# Tuning a minibinder against UPF0310 protein CSQ89_01325

The starting design was a 94-residue helical minibinder set against the bacterial UPF0310 protein CSQ89_01325. All structures and the effects of all replacements were computed, not measured.

Target sequence: MRYWIGVVSHDHVLRGITGGFCQLCHGKSGPLGRMEPGDWLIYYSPSEHMGEAGSCQRFTAIGQIQDADAYPVEINADTYYRRNVAYRPCREVPVRPMIEQLTFIRNKQRWGAAFRFGHLEIGQNDFELIARAMLDAAPSAIEPDTHRN

Starting design: SERARRLRAAAEELADKIESGEATNEERAEWLALNFMLAKELKDSPDPKDRIASEAILRFLVHYLRPGIDSVEDLLKMTDEEFLAAARKRVAEQ

The two are predicted to dock like this:
């Protein structure tokens, strides 16, 4: 099980949530192909709309990849790729209070650089820190309600 | 619902214009209003995916309209006309 951040403006996150899908890196298939069913995806939104500087700076959605393969869609004669996501009810969480604790952010003074590539893998500890803030219950292992010993 | 499908399609069309940089301020305000109406349409849907989407939209709209609106509860007290007027004002301040 792997853990991912997608960098998507807040308005595009709404499109994904209402449609039950994710679309990353301007609709490319490559980033989607790295994820497997059951993997976790967190959206980071730097802005409310694309092209606005820093107007959001929050983690805005969280869910699990549902399907095995990316599928194409046609938008204005262009082909974009999507994967289906089971989104969870969540809170939006500002990134700034968490910067010092997130190990994938290697340069704390230029923390925005960690998000410049649009899609990145993160470690389980970083994922759990963000998910604990966003969810009412921890997503890891998830609630195996009971297997002790 | 058929109304939710029409609202969603209309919002998507304006979203494409906003992304391309071709949208006017009126079209930006209209996009916000369509999302407000869509969120209300989905709020009590029997489909949990629709309810999740409704909550996400409403939280987005609260953040966008600050400081004039402080909560989802206050937002939901607005009529469509009041919301559109607030959206126009906020977009003009951008």
């Amino acid at each position: 099980m792997r853990y991912w951040i997608g960098v998507v403006s807040h308005d595009h996150v709404l499109r994904g949530i209402t449609g039950g899908f994710c679309q990353l890196c301007h609709g490319k298939s490559g980033p989607l192909g790295r994820m497997e069913p059951g993997d976790w995806l967190i959206y980071y939104s730097p802005s409310e709309h694309m092209g606005e500087a820093g107007s959001c700076q929050r983690f805005t959605a969280i869910g699990q990849i549902q399907d095995a393969d990316a599928y194409p869609v046609e938008i204005n004669a262009d082909t974009y790729y999507r994967r289906n996501v089971a989104y969870r009810p969540c809170r939006e969480v500002p990134v700034r209070p968490m910067i010092e604790q997130l190990t994938f952010i290697r340069n704390k003074q230029r923390w925005g650089a960690a998000f410049r590539f649009g899609h990145l893998e993160i470690g389980q500890n970083d994922f759990e820190l963000i998910a604990r803030a966003m969810l009412d219950a921890a997503p890891s292992a998830i609630e195996p309600d009971t297997h002790r010993n | 619902s058929e109304r939710a499908r029409r609202l969603r399609a209309a919002a998507e069309e304006l979203a494409d214009k906003i992304e391309s940089g071709e949208a006017t301020n009126e079209e930006r305000a209209e996009w916000l209003a369509l999302n407000f109406m869509l969120a209300k349409e989905l709020k009590d849907s029997p489909d949990p995916k629709d309810r999740i989407a409704s909550e996400a939209i409403l939280r987005f709209l609260v953040h966008y309209l600050r400081p004039g609106i402080d909560s989802v509860e206050d937002l939901l007290k607005m009529t469509d006309e009041e919301f559109l007027a607030a959206a126009r004002k906020r977009v003009a301040e951008q």

On the binder's first helix, E12, D16 and E19 formed salt bridges with target R15. On the second, W31 rested against target D11. The third laid I57 and F60 over target L14, with A53 against target T18 and I52 against target P89.

## Step 1: A53V

Predicted affinity with A53V was far higher than that of the starting design. Alanine had rested on target T18, whereas the bulkier valine only grazed target I17 and T18, and the binder shifted. Binder W31 gained contact with target R15, and binder N35 met target L14 and hydrogen-bonded to T18, although some third-helix contacts were lost. The benefit probably came from this reseating. The variant became the working design.

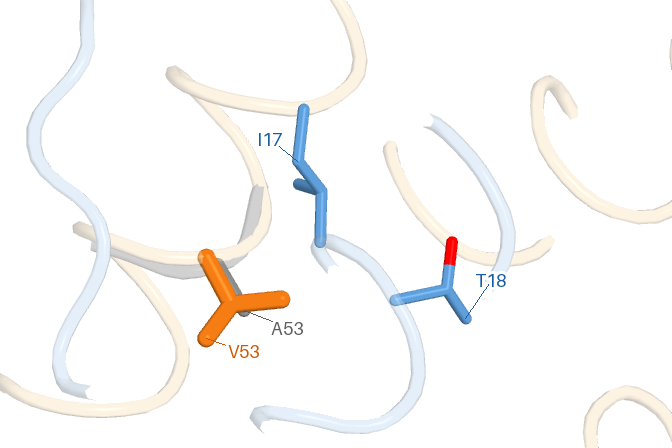
A53V beside target I17 and T18, with the old binder laid onto the new pose, the old side chain gray, the new one orange and target residues blue. Throughout, dashed lines are the polar contacts of just the one model drawn; the text counts only contacts that most of the models share.

## Step 2: E19V

The E19V variant was predicted to bind about as tightly as the working design. Glutamate had formed a salt bridge with target R15 and a hydrogen bond with target Q23. Valine lay against target H12 and R15, and binder Y64 gained contact with target H10, perhaps offsetting the lost polar bonds. E19 was kept.

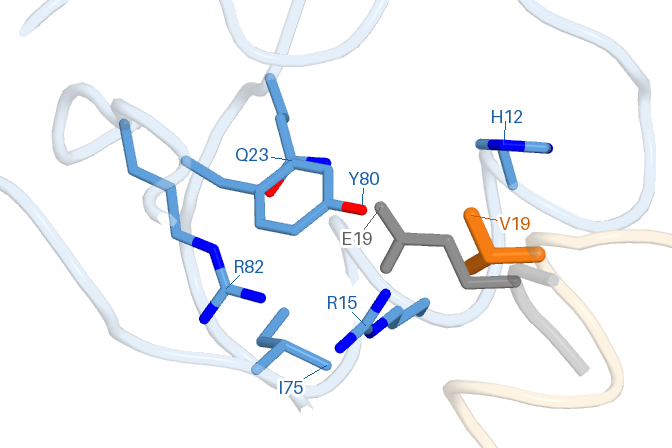
E19V near target H12, R15 and Q23.

## Step 3: A56T and H63R

Together, A56T and H63R seemed to hurt predicted binding greatly. On the third helix, threonine added target I17 and R88 to alanine's contact with P89. Arginine traded histidine's hydrogen bond to the target E92 backbone for a salt bridge with E92 and bonds to the target backbone at T60 and C90. These apparently favorable contacts did not explain the decline. Neither replacement was kept.

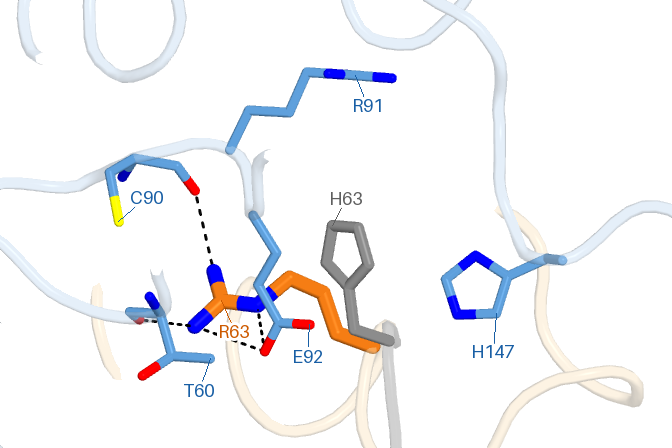
H63R among target T60, C90, R91 and E92.

## Step 4: I57H and H63Q

With I57H and H63Q, modelled binding deteriorated sharply. Isoleucine had covered target L14 and T18, but histidine offered only a hydrogen bond to T18. Glutamine at 63 left target R91 and E92 and merely brushed R58. Losing nonpolar cover on the target helix was one plausible cost, though either replacement could have been responsible. Both were dropped.

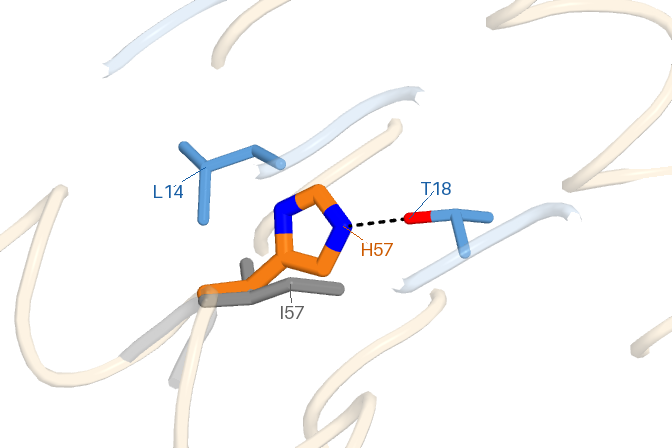
I57H beside target L14 and T18, with the old binder laid onto the new pose.

## Step 5: E19H

The computed verdict on E19H was greatly reduced binding. Histidine lay against target D11, H12 and R15 without glutamate's polar bonds. The binder shifted, separating its W31 from target R15 and its N35 from target L14. Since neutral valine had been tolerated here, the ring's fit was a likelier problem than the lost charge. E19 stayed.

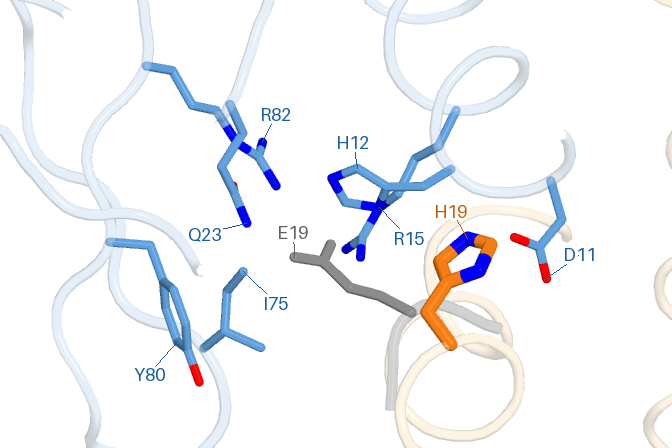
E19H near target D11, H12, R15 and Q23.

## Step 6: N35E and F60L

Expected affinity with N35E and F60L was far lower than that of the working design. Asparagine had hydrogen-bonded to target T18, and phenylalanine had spanned target H10, V13, L14 and I17. The variant could not be placed reliably on the target, so its contacts and the cause remained uncertain. It was set aside.

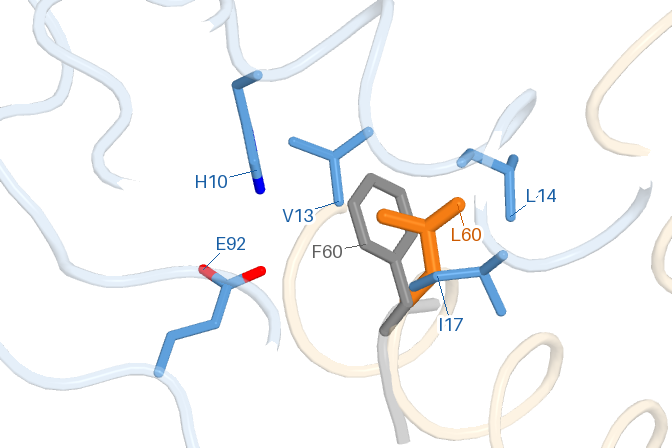
F60L near target H10, V13, L14 and I17, with the variant laid onto the earlier design's pose.

## Step 7: N35S and F60M

The variant carrying N35S and F60M was predicted to bind much less tightly. The shorter serine scarcely reached target L14 and T18, losing asparagine's hydrogen bond. Methionine retained target V13 and L14 but gave up H10 and I17. Both replacements thinned the contact with the target helix, a likely reason for the decline, and neither was kept.

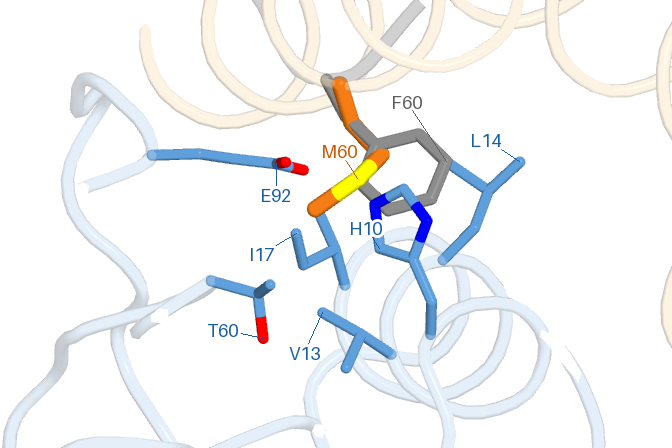
F60M beside target H10, V13, L14 and I17.

## Step 8: E12H and I52V

Pairing E12H with I52V appeared to do great harm to modelled binding. Histidine lost glutamate's salt bridge with target R15 and only skimmed target G19. Valine settled against target R88 and P89, where isoleucine had lightly touched Y87 and P89. The missing charge pair was a reasonable suspect, but was not tested alone. The working design stood.

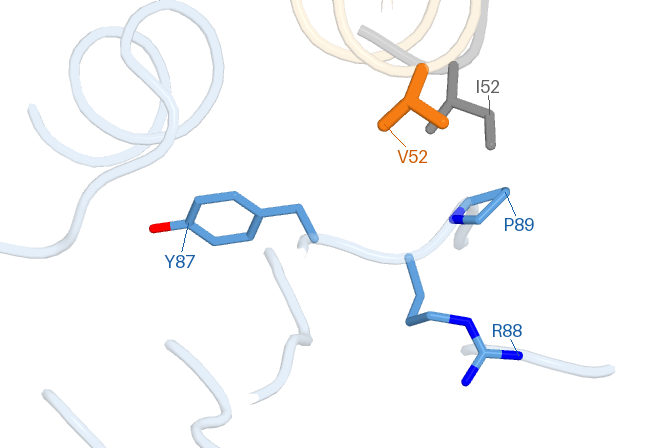
I52V near target Y87, R88 and P89, with the old binder laid onto the new pose.

## Step 9: A33E and H63R

Predicted binding fell steeply with A33E and H63R. Position 33, on the binder's second helix, made no lasting target contact before or after. Arginine left histidine's site on target R91 and E92 for a salt bridge with target E48, close to the positive target R58. Repulsion may have contributed, although arginine had sat differently in step 3, with a similar outcome. Both replacements were discarded.

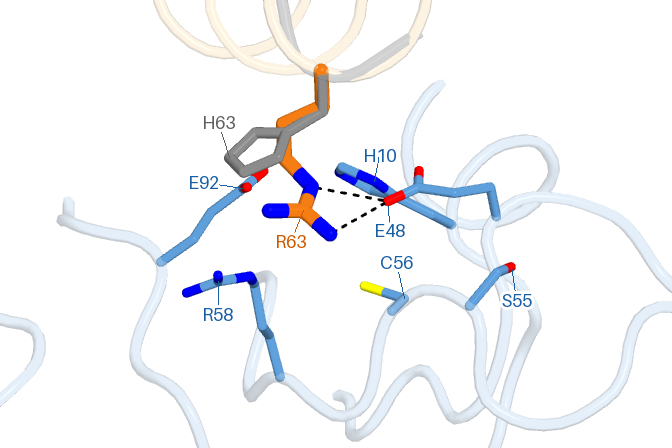
H63R with target E48, R58 and E92, the old binder laid onto the new pose.

## Step 10: A56W and F60Y

The verdict on A56W with F60Y was reduced predicted binding. Alanine had touched target P89, but tryptophan took over the target H10, V13, L14 and I17 patch from phenylalanine. Tyrosine at 60 sat on target H10, D11 and L14. The binder shifted and its N35 lost the hydrogen bond to target T18, suggesting that the larger rings were accommodated at a price. The pair was not retained.

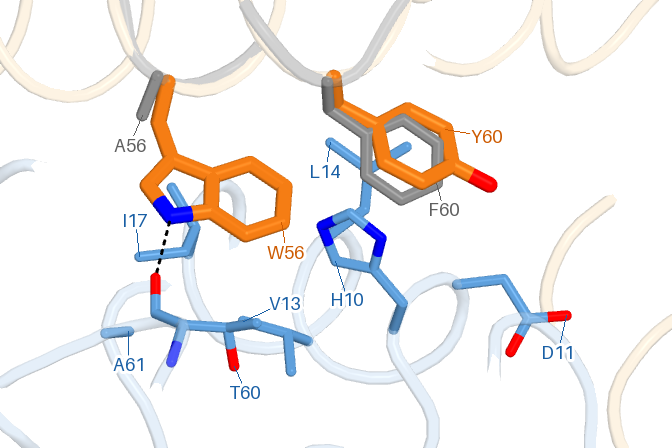
A56W and F60Y by target H10, D11, V13, L14 and I17, with the old binder laid onto the new pose.

## Step 11: H63Y and I69M

Computed affinity with H63Y and I69M was higher than that of the working design. Tyrosine stayed against target R91 and E92, without histidine's backbone hydrogen bond. Position 69, in a binder loop, had no persistent target contact with either side chain. The larger ring may have fitted those long target side chains better, but an indirect effect of methionine could not be excluded. Both joined A53V in the working design.

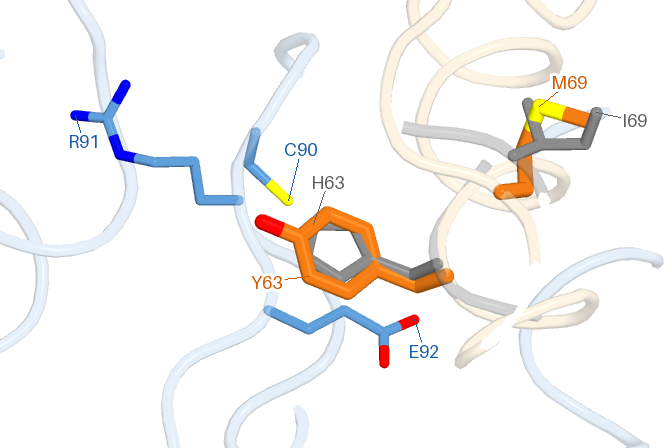
H63Y and I69M, shown with target C90, R91 and E92.

## Step 12: A15Y

The A15Y variant was expected to bind far less tightly. On the first helix, alanine had nestled against target R15 and hydrogen-bonded to it through the binder backbone. Tyrosine still touched R15 and bonded to target H12, but the backbone bond disappeared and binder E19 left target I75. A small side chain probably allowed a closer approach. A15 remained.

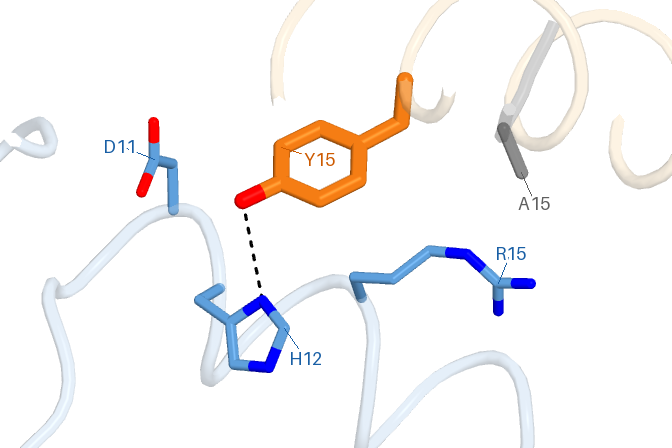
A15Y beside target D11, H12 and R15.

## Step 13: F60N

F60N seemed to hurt predicted binding severely. Asparagine kept target L14 and I17 but lost H10 and V13. Made alone, this replacement suggested that a small polar group could not substitute for a broad ring on this largely nonpolar patch. F60 was retained.

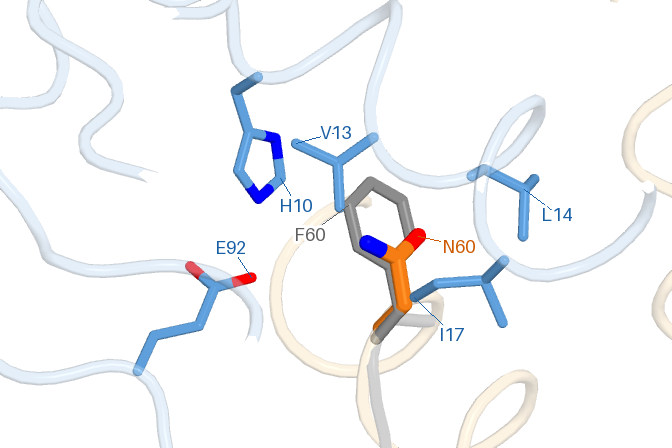
F60N near target H10, V13, L14 and I17.

## Step 14: A56L

With A56L, modelled binding deteriorated. Leucine added target I17 and Y87 to alanine's contact with P89, but binder R59 lost target C90, and binder Q94 lost its hydrogen bond to target E48. The extra bulk may have disturbed the fit elsewhere. Alanine stayed.

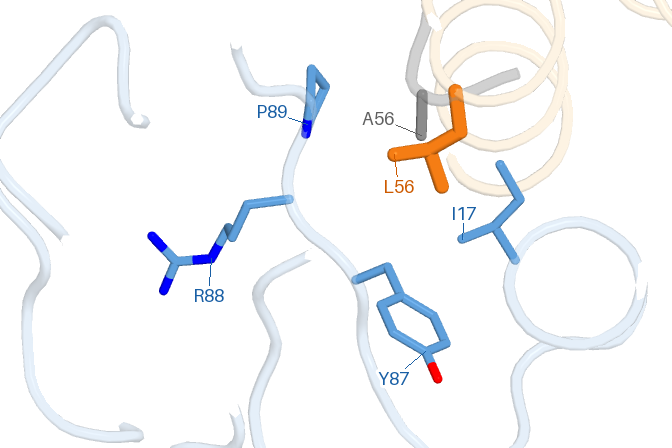
A56L among target I17, Y87, R88 and P89.

## Step 15: A56L and Y63H

The computed verdict on A56L with Y63H was reduced binding. Leucine again reached beyond target P89, to I17, Y87 and R88. Histidine regained its bond to the target E92 backbone but lacked tyrosine's contact with target R91. Restoring it did not rescue the leucine variant, and neither replacement was adopted.

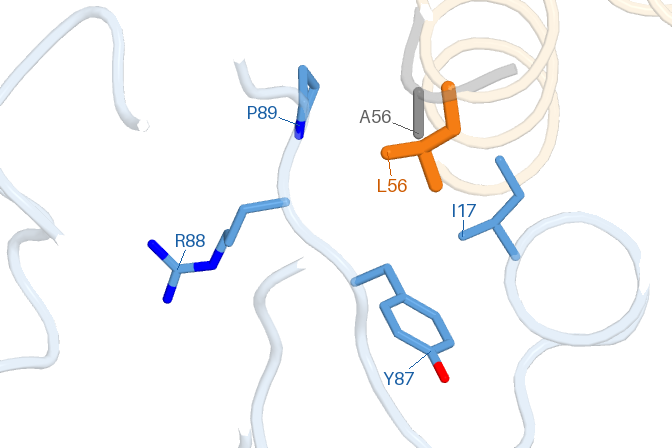
A56L beside target I17, Y87, R88 and P89.

## What this target wants from a binder

The best design carried A53V, H63Y and I69M. Its interface was modelled with confidence, and its predicted binding was far better than at the start.

Final design: SERARRLRAAAEELADKIESGEATNEERAEWLALNFMLAKELKDSPDPKDRIVSEAILRFLVYYLRPGMDSVEDLLKMTDEEFLAAARKRVAEQ

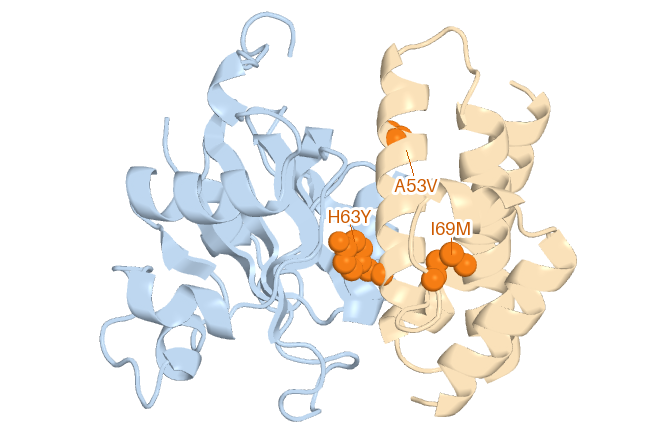
The final complex, with the target pale blue, the binder pale orange and side chains that differ from the start as orange spheres.

The predictions favored nonpolar cover around target L14, supplied by binder F60 and I57, with binder N35 hydrogen-bonding to target T18. Around target R15, they favored a small alanine at binder position 15, flanked by acidic E12 and D16, while position 19 accepted glutamate or valine. The evidence for binder positions 12, 35 and 57 came only from paired replacements, and D16 was never varied.

Valine at binder position 53 gave the clearest predicted gain, apparently by reseating the binder. Tyrosine at 63, against target R91 and E92, was favored together with methionine at 69.

On the binder, the predictions argued against enlarging A15 or A56, placing histidine at 19, or replacing F60, and both variants with arginine at 63 fared poorly. Extra local contacts often failed to improve predicted binding when established ones were lost elsewhere.